The binder covers a long, mostly helical surface of a helix-turn-helix domain-containing protein from Alistipes. At one end is a patch of nonpolar and acidic side chains, and from there the site runs along a helix lined with leucines, isoleucines and glutamines. The binder is a 76-residue minibinder with three helices.

Target sequence: MNKKDQVNALISYFSNGNKTAFASKLGLKPQSISNWITRNTFDADLIFSKCEGVSAEWLLTGEGDMLINKTEAQREDSVTERSHIQELTQIIQNQAKVLLEQQRFINTHFPKAMREQISTPPLLDVEKSPDIEHIKD

Starting binder: SDDDIDDLIQMLRVFQKAMRLANNNPKEILRYLRLYEKLSQRVLKYIEKDDEPSEEAPFLFIELQRALQKLIKNIQ

In silico complex, binder last:
């Protein structure tokens, strides 16, 4: 779903198709909404702040349901929270490798003053996760 | 179309706000880790295509790392 289609879906749901009412809800002029549609863009931060119940995933990626009240049903209710935690652990290990590459890039390409702003705790604990096979495909 | 730096900053702000509103149950944590993965790939795509990285690029990496650390702490 492209961004102009997302804007039109939001206008339909939150303002019954009334572009002027939607603009007023956001504290904008109607021309701002028309410009978003023409330019295939929107202010995601403003929409998320003013449109209660909008899914961050849908807003940022165009995927999934627009509203968070449509959480996916647990079709397989036997899926345990441990299975979800195992999947999370695999994702985190993949992200730790990505973050190490990002750290190397930052150290190489940015001034020393900017490096001081990134002195957060390292993610070494992620690499020390239990022996979990990679999902690298 | 490709993200610019302002798109990525807006994306990160929405992600941070959504995390503050989220419950710390396993399904919410998993949803945000999957979203984090998609957002981190967009940031990597941005820096790979640009030979002159924005001075704001370190901000994106710092806040992505902080978001991941918060998600990991919630798994304990």
């Amino acid at each position: 779903m492209n961004k102009k289609d997302q804007v039109n879906a939001l206008i339909s749901y939150f303002s019954n198709g009334n572009k002027t009412a939607f603009a007023s809800k956001l504290g904008l002029k109607p021309q701002s909404i028309s410009n978003w549609i023409t330019r295939n863009t929107f202010d995601a931060d403003l929409i998320f702040s003013k449109c209660e119940g909008v899914s961050a995933e849908w807003l940022l990626t165009g995927e999934g349901d627009m509203l968070i009240n449509k959480t996916e049903a647990q079709r397989e209710d036997s899926v345990t929270e441990r299975s979800h935690i195992q999947e999370l652990t695999q994702i985190i290990q993949n992200q730790a490798k990505v973050l190490l590459e990002q750290q190397r890039f930052i150290n190489t390409h940015f001034p020393k003053a900017m490096r001081e702003q990134i002195s957060t705790p390292p993610l070494l604990d992620v690499e020390k996760s239990p022996d979990i096979e990679h999902i690298k495909d | 179309s490709d993200d610019d730096i302002d798109d990525l900053i807006q994306m990160l702000r929405v992600f941070q706000k959504a995390m503050r509103l989220a419950n710390n149950n396993p399904k919410e944590i998993l949803r945000y880790l999957r979203l984090y993965e998609k957002l981190s790939q967009r940031v990597l795509k941005y820096i790979e295509k640009d030979d002159e990285p924005s001075e704001e690029a370190p901000f994106l990496f710092i806040e992505l790392q902080r978001a991941l650390q918060k998600l990991i702490k919630n798994i304990q």

Every structure and outcome here comes from computation, and no affinity is measured. Each step alters the current lead, the best design so far, and is judged against it. The starting binder is the first lead.

Binder Q69, in helix 3, grazes target T120, P121 and P122. What does the substitution Q69Y do?

Prediction: The effect is negative. The tyrosine finds no lasting partner and the binder shifts, suggesting that this edge of the site offers the ring no pocket.

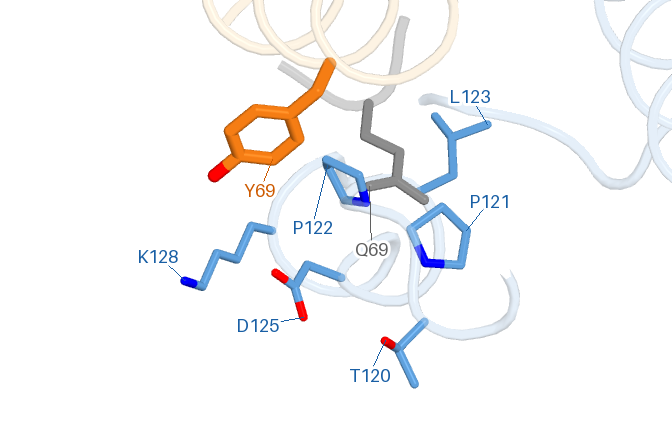
Q69Y near target T120, P121 and P122, with the old side chain gray, the new one orange and target residues blue. In every panel, a dashed line is a polar contact in that particular model; some don't hold up in repeat predictions, and the text doesn't count them.

In helix 2, binder L30 rests against target H84, E87 and L88. How does L30M fare?

Prediction: Computed affinity is lower. Methionine reaches the same three residues, but the binder moves. Leucine's branched, less flexible side chain may seat the helix better.

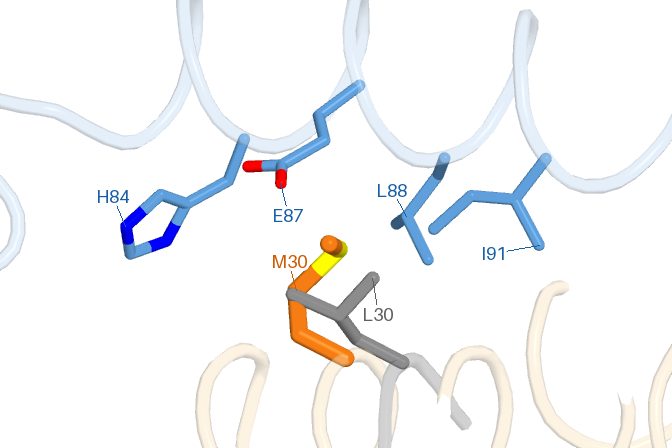
L30M beside target H84, E87 and L88.

Binder Q10, in helix 1, brushes target F42, D43 and A44, while binder E55, in a loop, has no steady partner. What follows from Q10M with E55D?

Prediction: Modelled affinity is essentially unchanged. M10 lies against target A44 and D45, and D55 stays free, so the added packing brings no evident benefit. Neither substitution is kept.

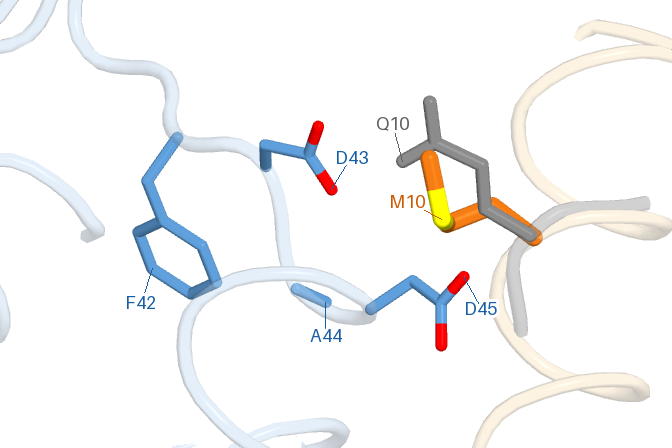
Q10M beside target F42, D43, A44 and D45.

Binder L68, in helix 3, packs against target Q95 and L99. What happens with its isomer, in L68I?

Prediction: The effect is strongly negative, and the binder can no longer be placed reliably. Isoleucine branches right next to the backbone, which may fit poorly where these helices meet.

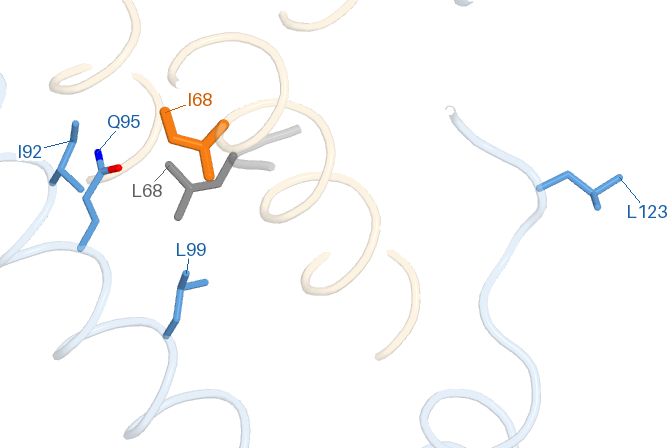
L68I near target I92, Q95 and L99.

Back at binder Q69, which lightly touches target T120 to P122, what does Q69L do?

Prediction: It is predicted to destabilize the complex. Leucine reaches target L123, but binder A57 loses target F110. Both replacements of Q69 are less polar, so this fringe position may prefer a side chain at ease in water.

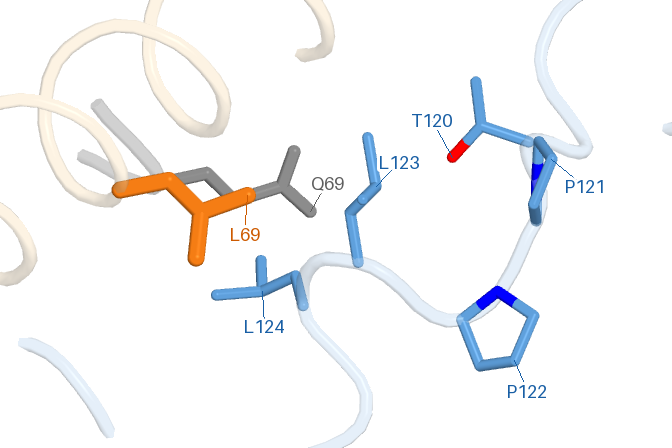
Q69L near target T120 to L124.

Binder P53 sits in the loop before helix 3, against target F110. What is the effect of P53K?

Prediction: Expected affinity is much lower, with no dependable placement of the binder. Proline probably both stiffens the loop and gives the phenylalanine a nonpolar surface, roles that a flexible, charged lysine fills poorly.

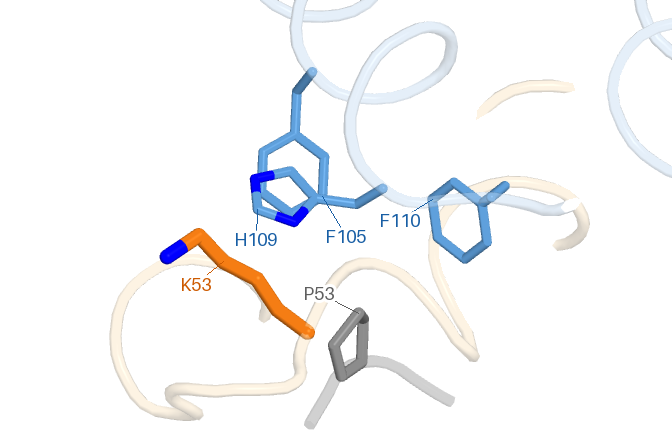
P53K, overlaid on the lead's pose, near target F105, H109 and F110.

Binder V14, in helix 1, nestles among target A44, D45, F48 and L60. How does V14F compare?

Prediction: The substitution is predicted to destabilize the complex severely, leaving the binder's position uncertain. Valine already has four neighbors, and a phenyl ring probably needs more room than they allow.

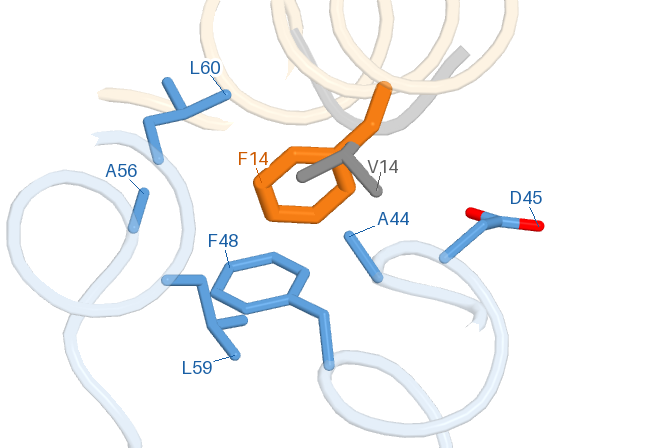
V14F among target A44, D45, F48 and L60.

Binder L44, in helix 2, touches target V98 and Q102, and binder L68 touches target Q95 and L99. What do L44W and L68N do together?

Prediction: The effect is positive, and this design becomes the current lead. W44 lies against target Q102, while N68 only skims its two partners. The binder shifts, and its R31 gains a salt bridge to target E72. The broad tryptophan ring may favor the new arrangement, but this step cannot separate the two substitutions.

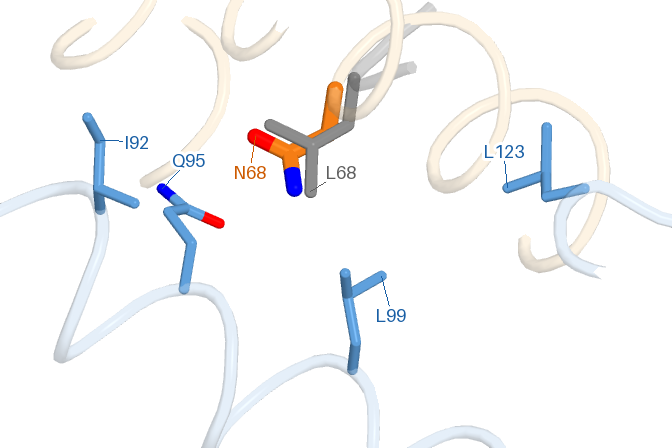
L68N near target I92, Q95 and L99.

Binder N68 now makes only faint contact with target Q95 and L99. What comes of N68F?

Prediction: Computed affinity is higher, and F68 joins W44 in the current lead. The ring packs against target I92, Q95 and L99, plausibly filling space that asparagine leaves open. As the binder resettles, its P26 meets target E81 and I85, and its I29 meets target L88. Given the isoleucine result, shape seems to matter here as well as nonpolar character.

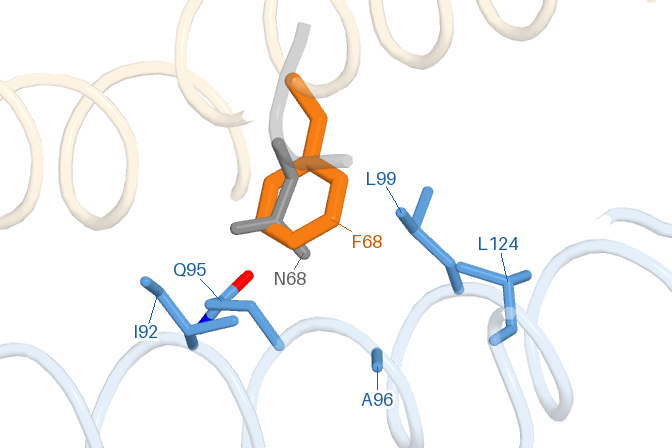
N68F beside target I92, Q95, A96 and L99.

Binder K38, in helix 2, forms a salt bridge with target E63, and binder P58, in helix 3, contacts target I106 and F110. What about K38F with P58L?

Prediction: The pair is predicted to destabilize the complex. F38 lies on target L60 and T61, and L58 on target F110 and I118. Helix 1 gains some contacts, but the salt bridge disappears, as do the hydrogen bond from binder R42 to the target L60 backbone and the packing of binder L21 and P53 on target F48 and F105, respectively. Either substitution could be responsible.

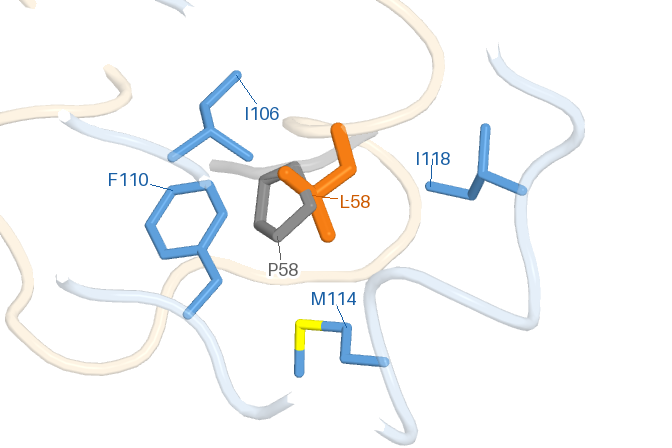
P58L near target I106, F110, M114 and I118.

Binder I29, in helix 2, leans on target L88. What does I29F do?

Prediction: The effect is sharply negative, and no trustworthy arrangement of the complex emerges. The larger ring may crowd the target helix or disturb the binder's own packing.

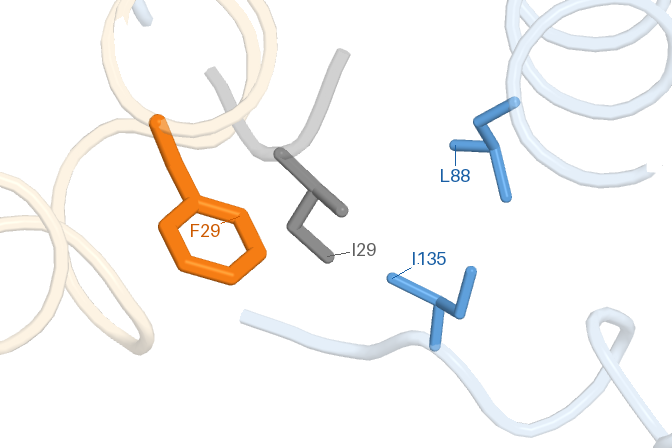
I29F, overlaid on the lead's pose, near target L88.

In helix 3, binder I62 contacts target I118. How does I62Y fare?

Prediction: It is predicted to stabilize the complex, and Y62 is carried into the current lead. Tyrosine both packs against target Q117 and hydrogen-bonds to it. A ring with a polar tip seems well matched to glutamine's carbon stem and amide end.

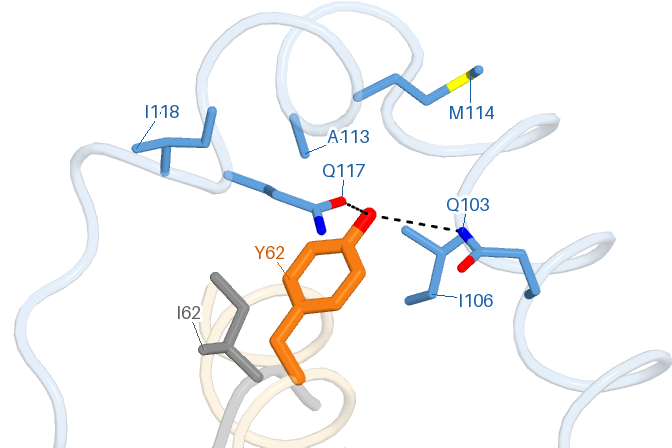
I62Y near target A113, M114, Q117 and I118.

Binder L21, in helix 1, lies against target F48. What is the result of L21R?

Prediction: Modelled affinity is lower. Arginine still touches the ring, but probably covers it less well than leucine and brings a charge that gains no salt bridge.

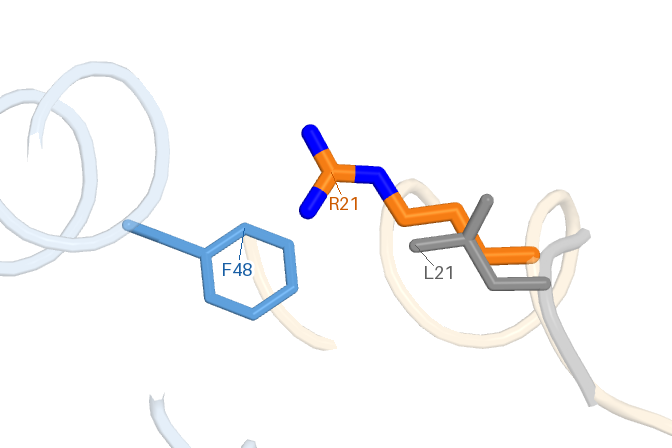
L21R beside target F48.

Binder L33, in helix 2, packs against target L88, I91 and I92, while binder Q65, in helix 3, grazes target L99 and Q103. What do L33I and Q65Y do?

Prediction: The effect is large and negative. I33 loses target I92, and Y65 reaches target L99, P122 and L123. The binder shifts, pulling its P26 and I29 away from target E81, I85 and L88. That lost packing may outweigh the new contacts, though neither substitution can be singled out.

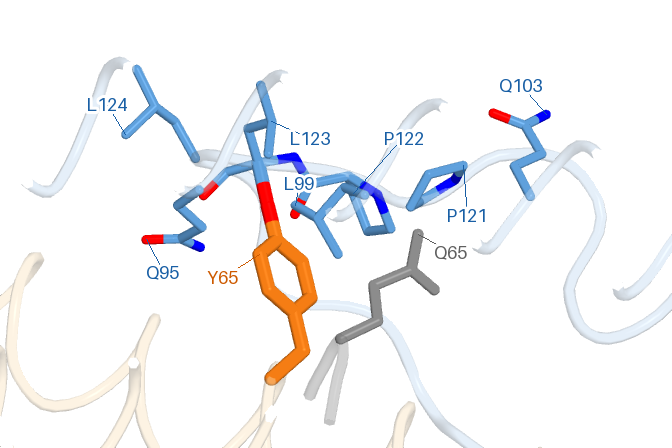
Q65Y near target L99, Q103, P122 and L123.

Binder F61, in helix 3, is surrounded by target L99, Q102, Q103 and I106. What does F61Y change?

Prediction: The effect is about neutral, and the current lead retains F61. Tyrosine keeps all four neighbors and adds hydrogen bonds to target Q103 and the L99 backbone. These may only repay the cost of taking the hydroxyl out of water.

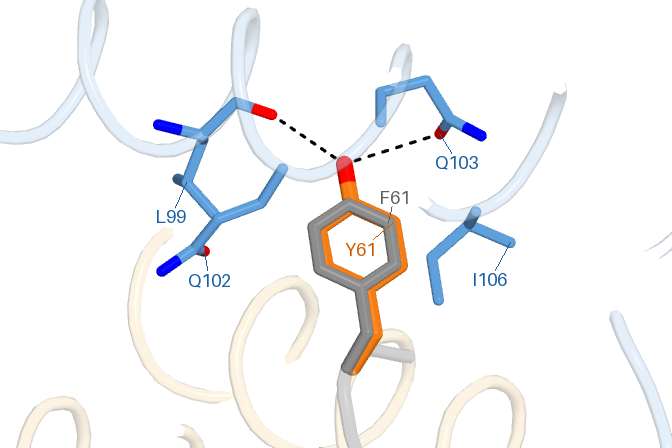
F61Y among target L99, Q102, Q103 and I106.

Binder P58 now touches target F110 and A113. What does P58L do on its own?

Prediction: Expected affinity is far lower. Leucine contacts target I118 instead. Despite gains near target L60, binder P53 loses target F105 and H109, and binder L33 loses target I91. Both designs carrying L58 loosen the contacts of P53, which suggests that proline helps position the start of helix 3 and the loop before it.

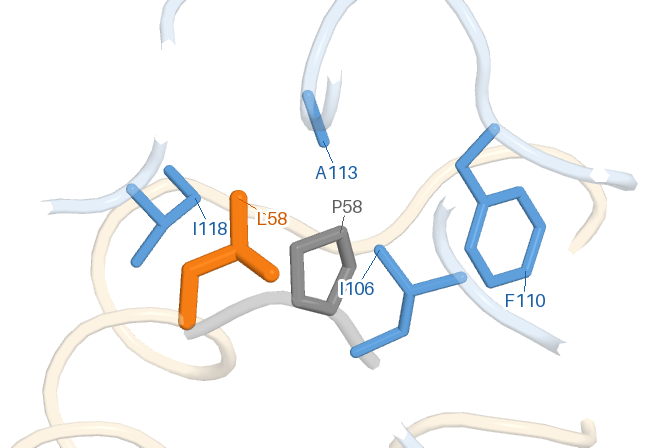
P58L near target I106, F110, A113 and I118.

Binder K38 still pairs with target E63. How does K38I compare?

Prediction: The effect is negative. Isoleucine touches target T61 but cannot form the salt bridge, and binder Y62 loses its packing against target Q117. As with the design carrying F38, the likely lesson is that this acidic patch favors a positive charge.

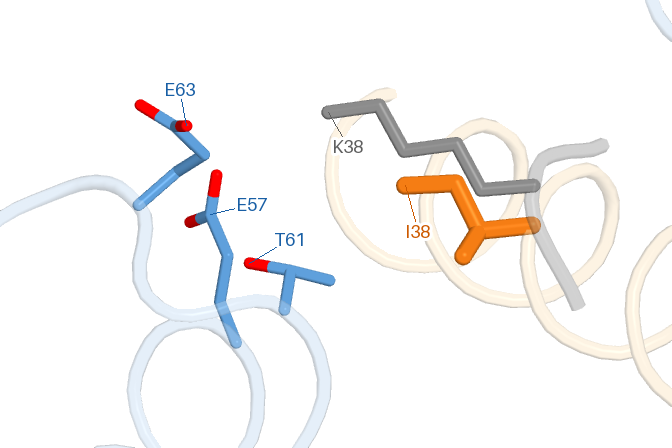
K38I near target E57, T61 and E63.

Binder S40, in helix 2, just reaches target Q95 and Q102. What follows from S40N?

Prediction: Computed affinity holds roughly level, so S40 stays. Asparagine hydrogen-bonds to target Q102, while binder K27 loses contact with target E76. The small gain and loss may cancel.

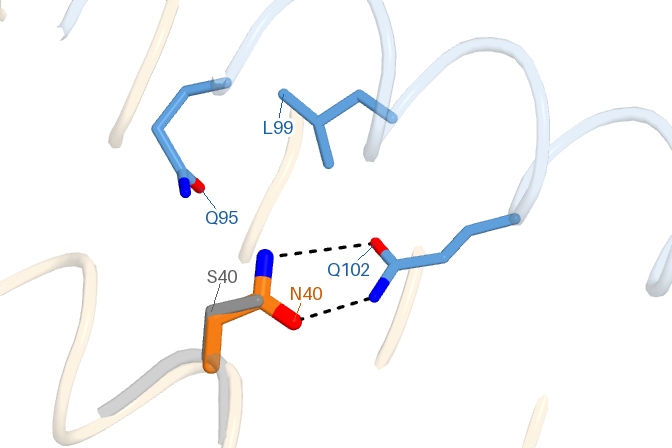
S40N near target Q95, L99 and Q102.

The best design overall carries L44W, I62Y and L68F, the last reached by way of asparagine. Its predicted affinity is much higher than that of the starting binder, and its interface is modelled with confidence.

Final binder: SDDDIDDLIQMLRVFQKAMRLANNNPKEILRYLRLYEKLSQRVWKYIEKDDEPSEEAPFLFYELQRAFQKLIKNIQ

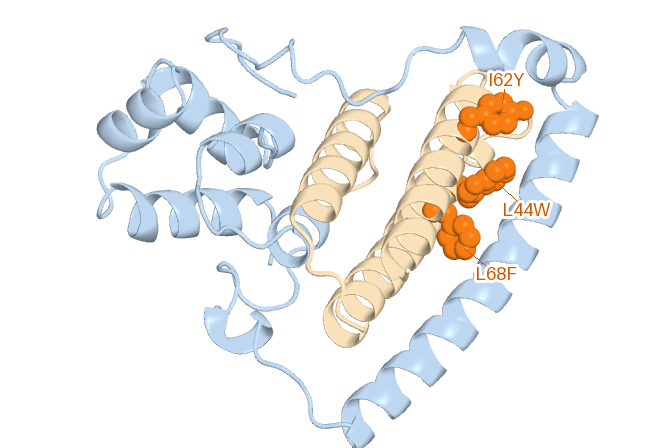
The whole final complex, with the target pale blue, the binder pale orange and the side chains that differ from the start as orange spheres.

What does this target want from a binder?

Along the target's long helix, the predictions favor aromatic side chains at selected sites: binder F68 against target I92, Q95 and L99, binder F61 (or equally tyrosine) amid target L99 to I106, and binder Y62 hydrogen-bonded to target Q117. Binder W44 covers target Q102, F105 and I106, although its contribution is never isolated. Around target L88, the models prefer the existing aliphatic residues, binder I29 and L30, with L33 packing alongside. Near target F110, they favor both binder prolines, P53 and P58.

At the other end, the predictions favor a compact V14 and a nonpolar L21 on the binder against target F48, and a positive K38 facing target E63. Binder K17, R31 and R34 also form salt bridges, with target D45, E72 and E87 respectively, though none is varied.

The predictions argue against bulky rings at binder positions 14 and 29, isoleucine at 68, a charge at 21, nonpolar residues at 38, tyrosine or leucine at 69, and the replacements tried for either proline. An extra contact or hydrogen bond is not enough by itself, and appears most useful when the rest of this long interface stays seated.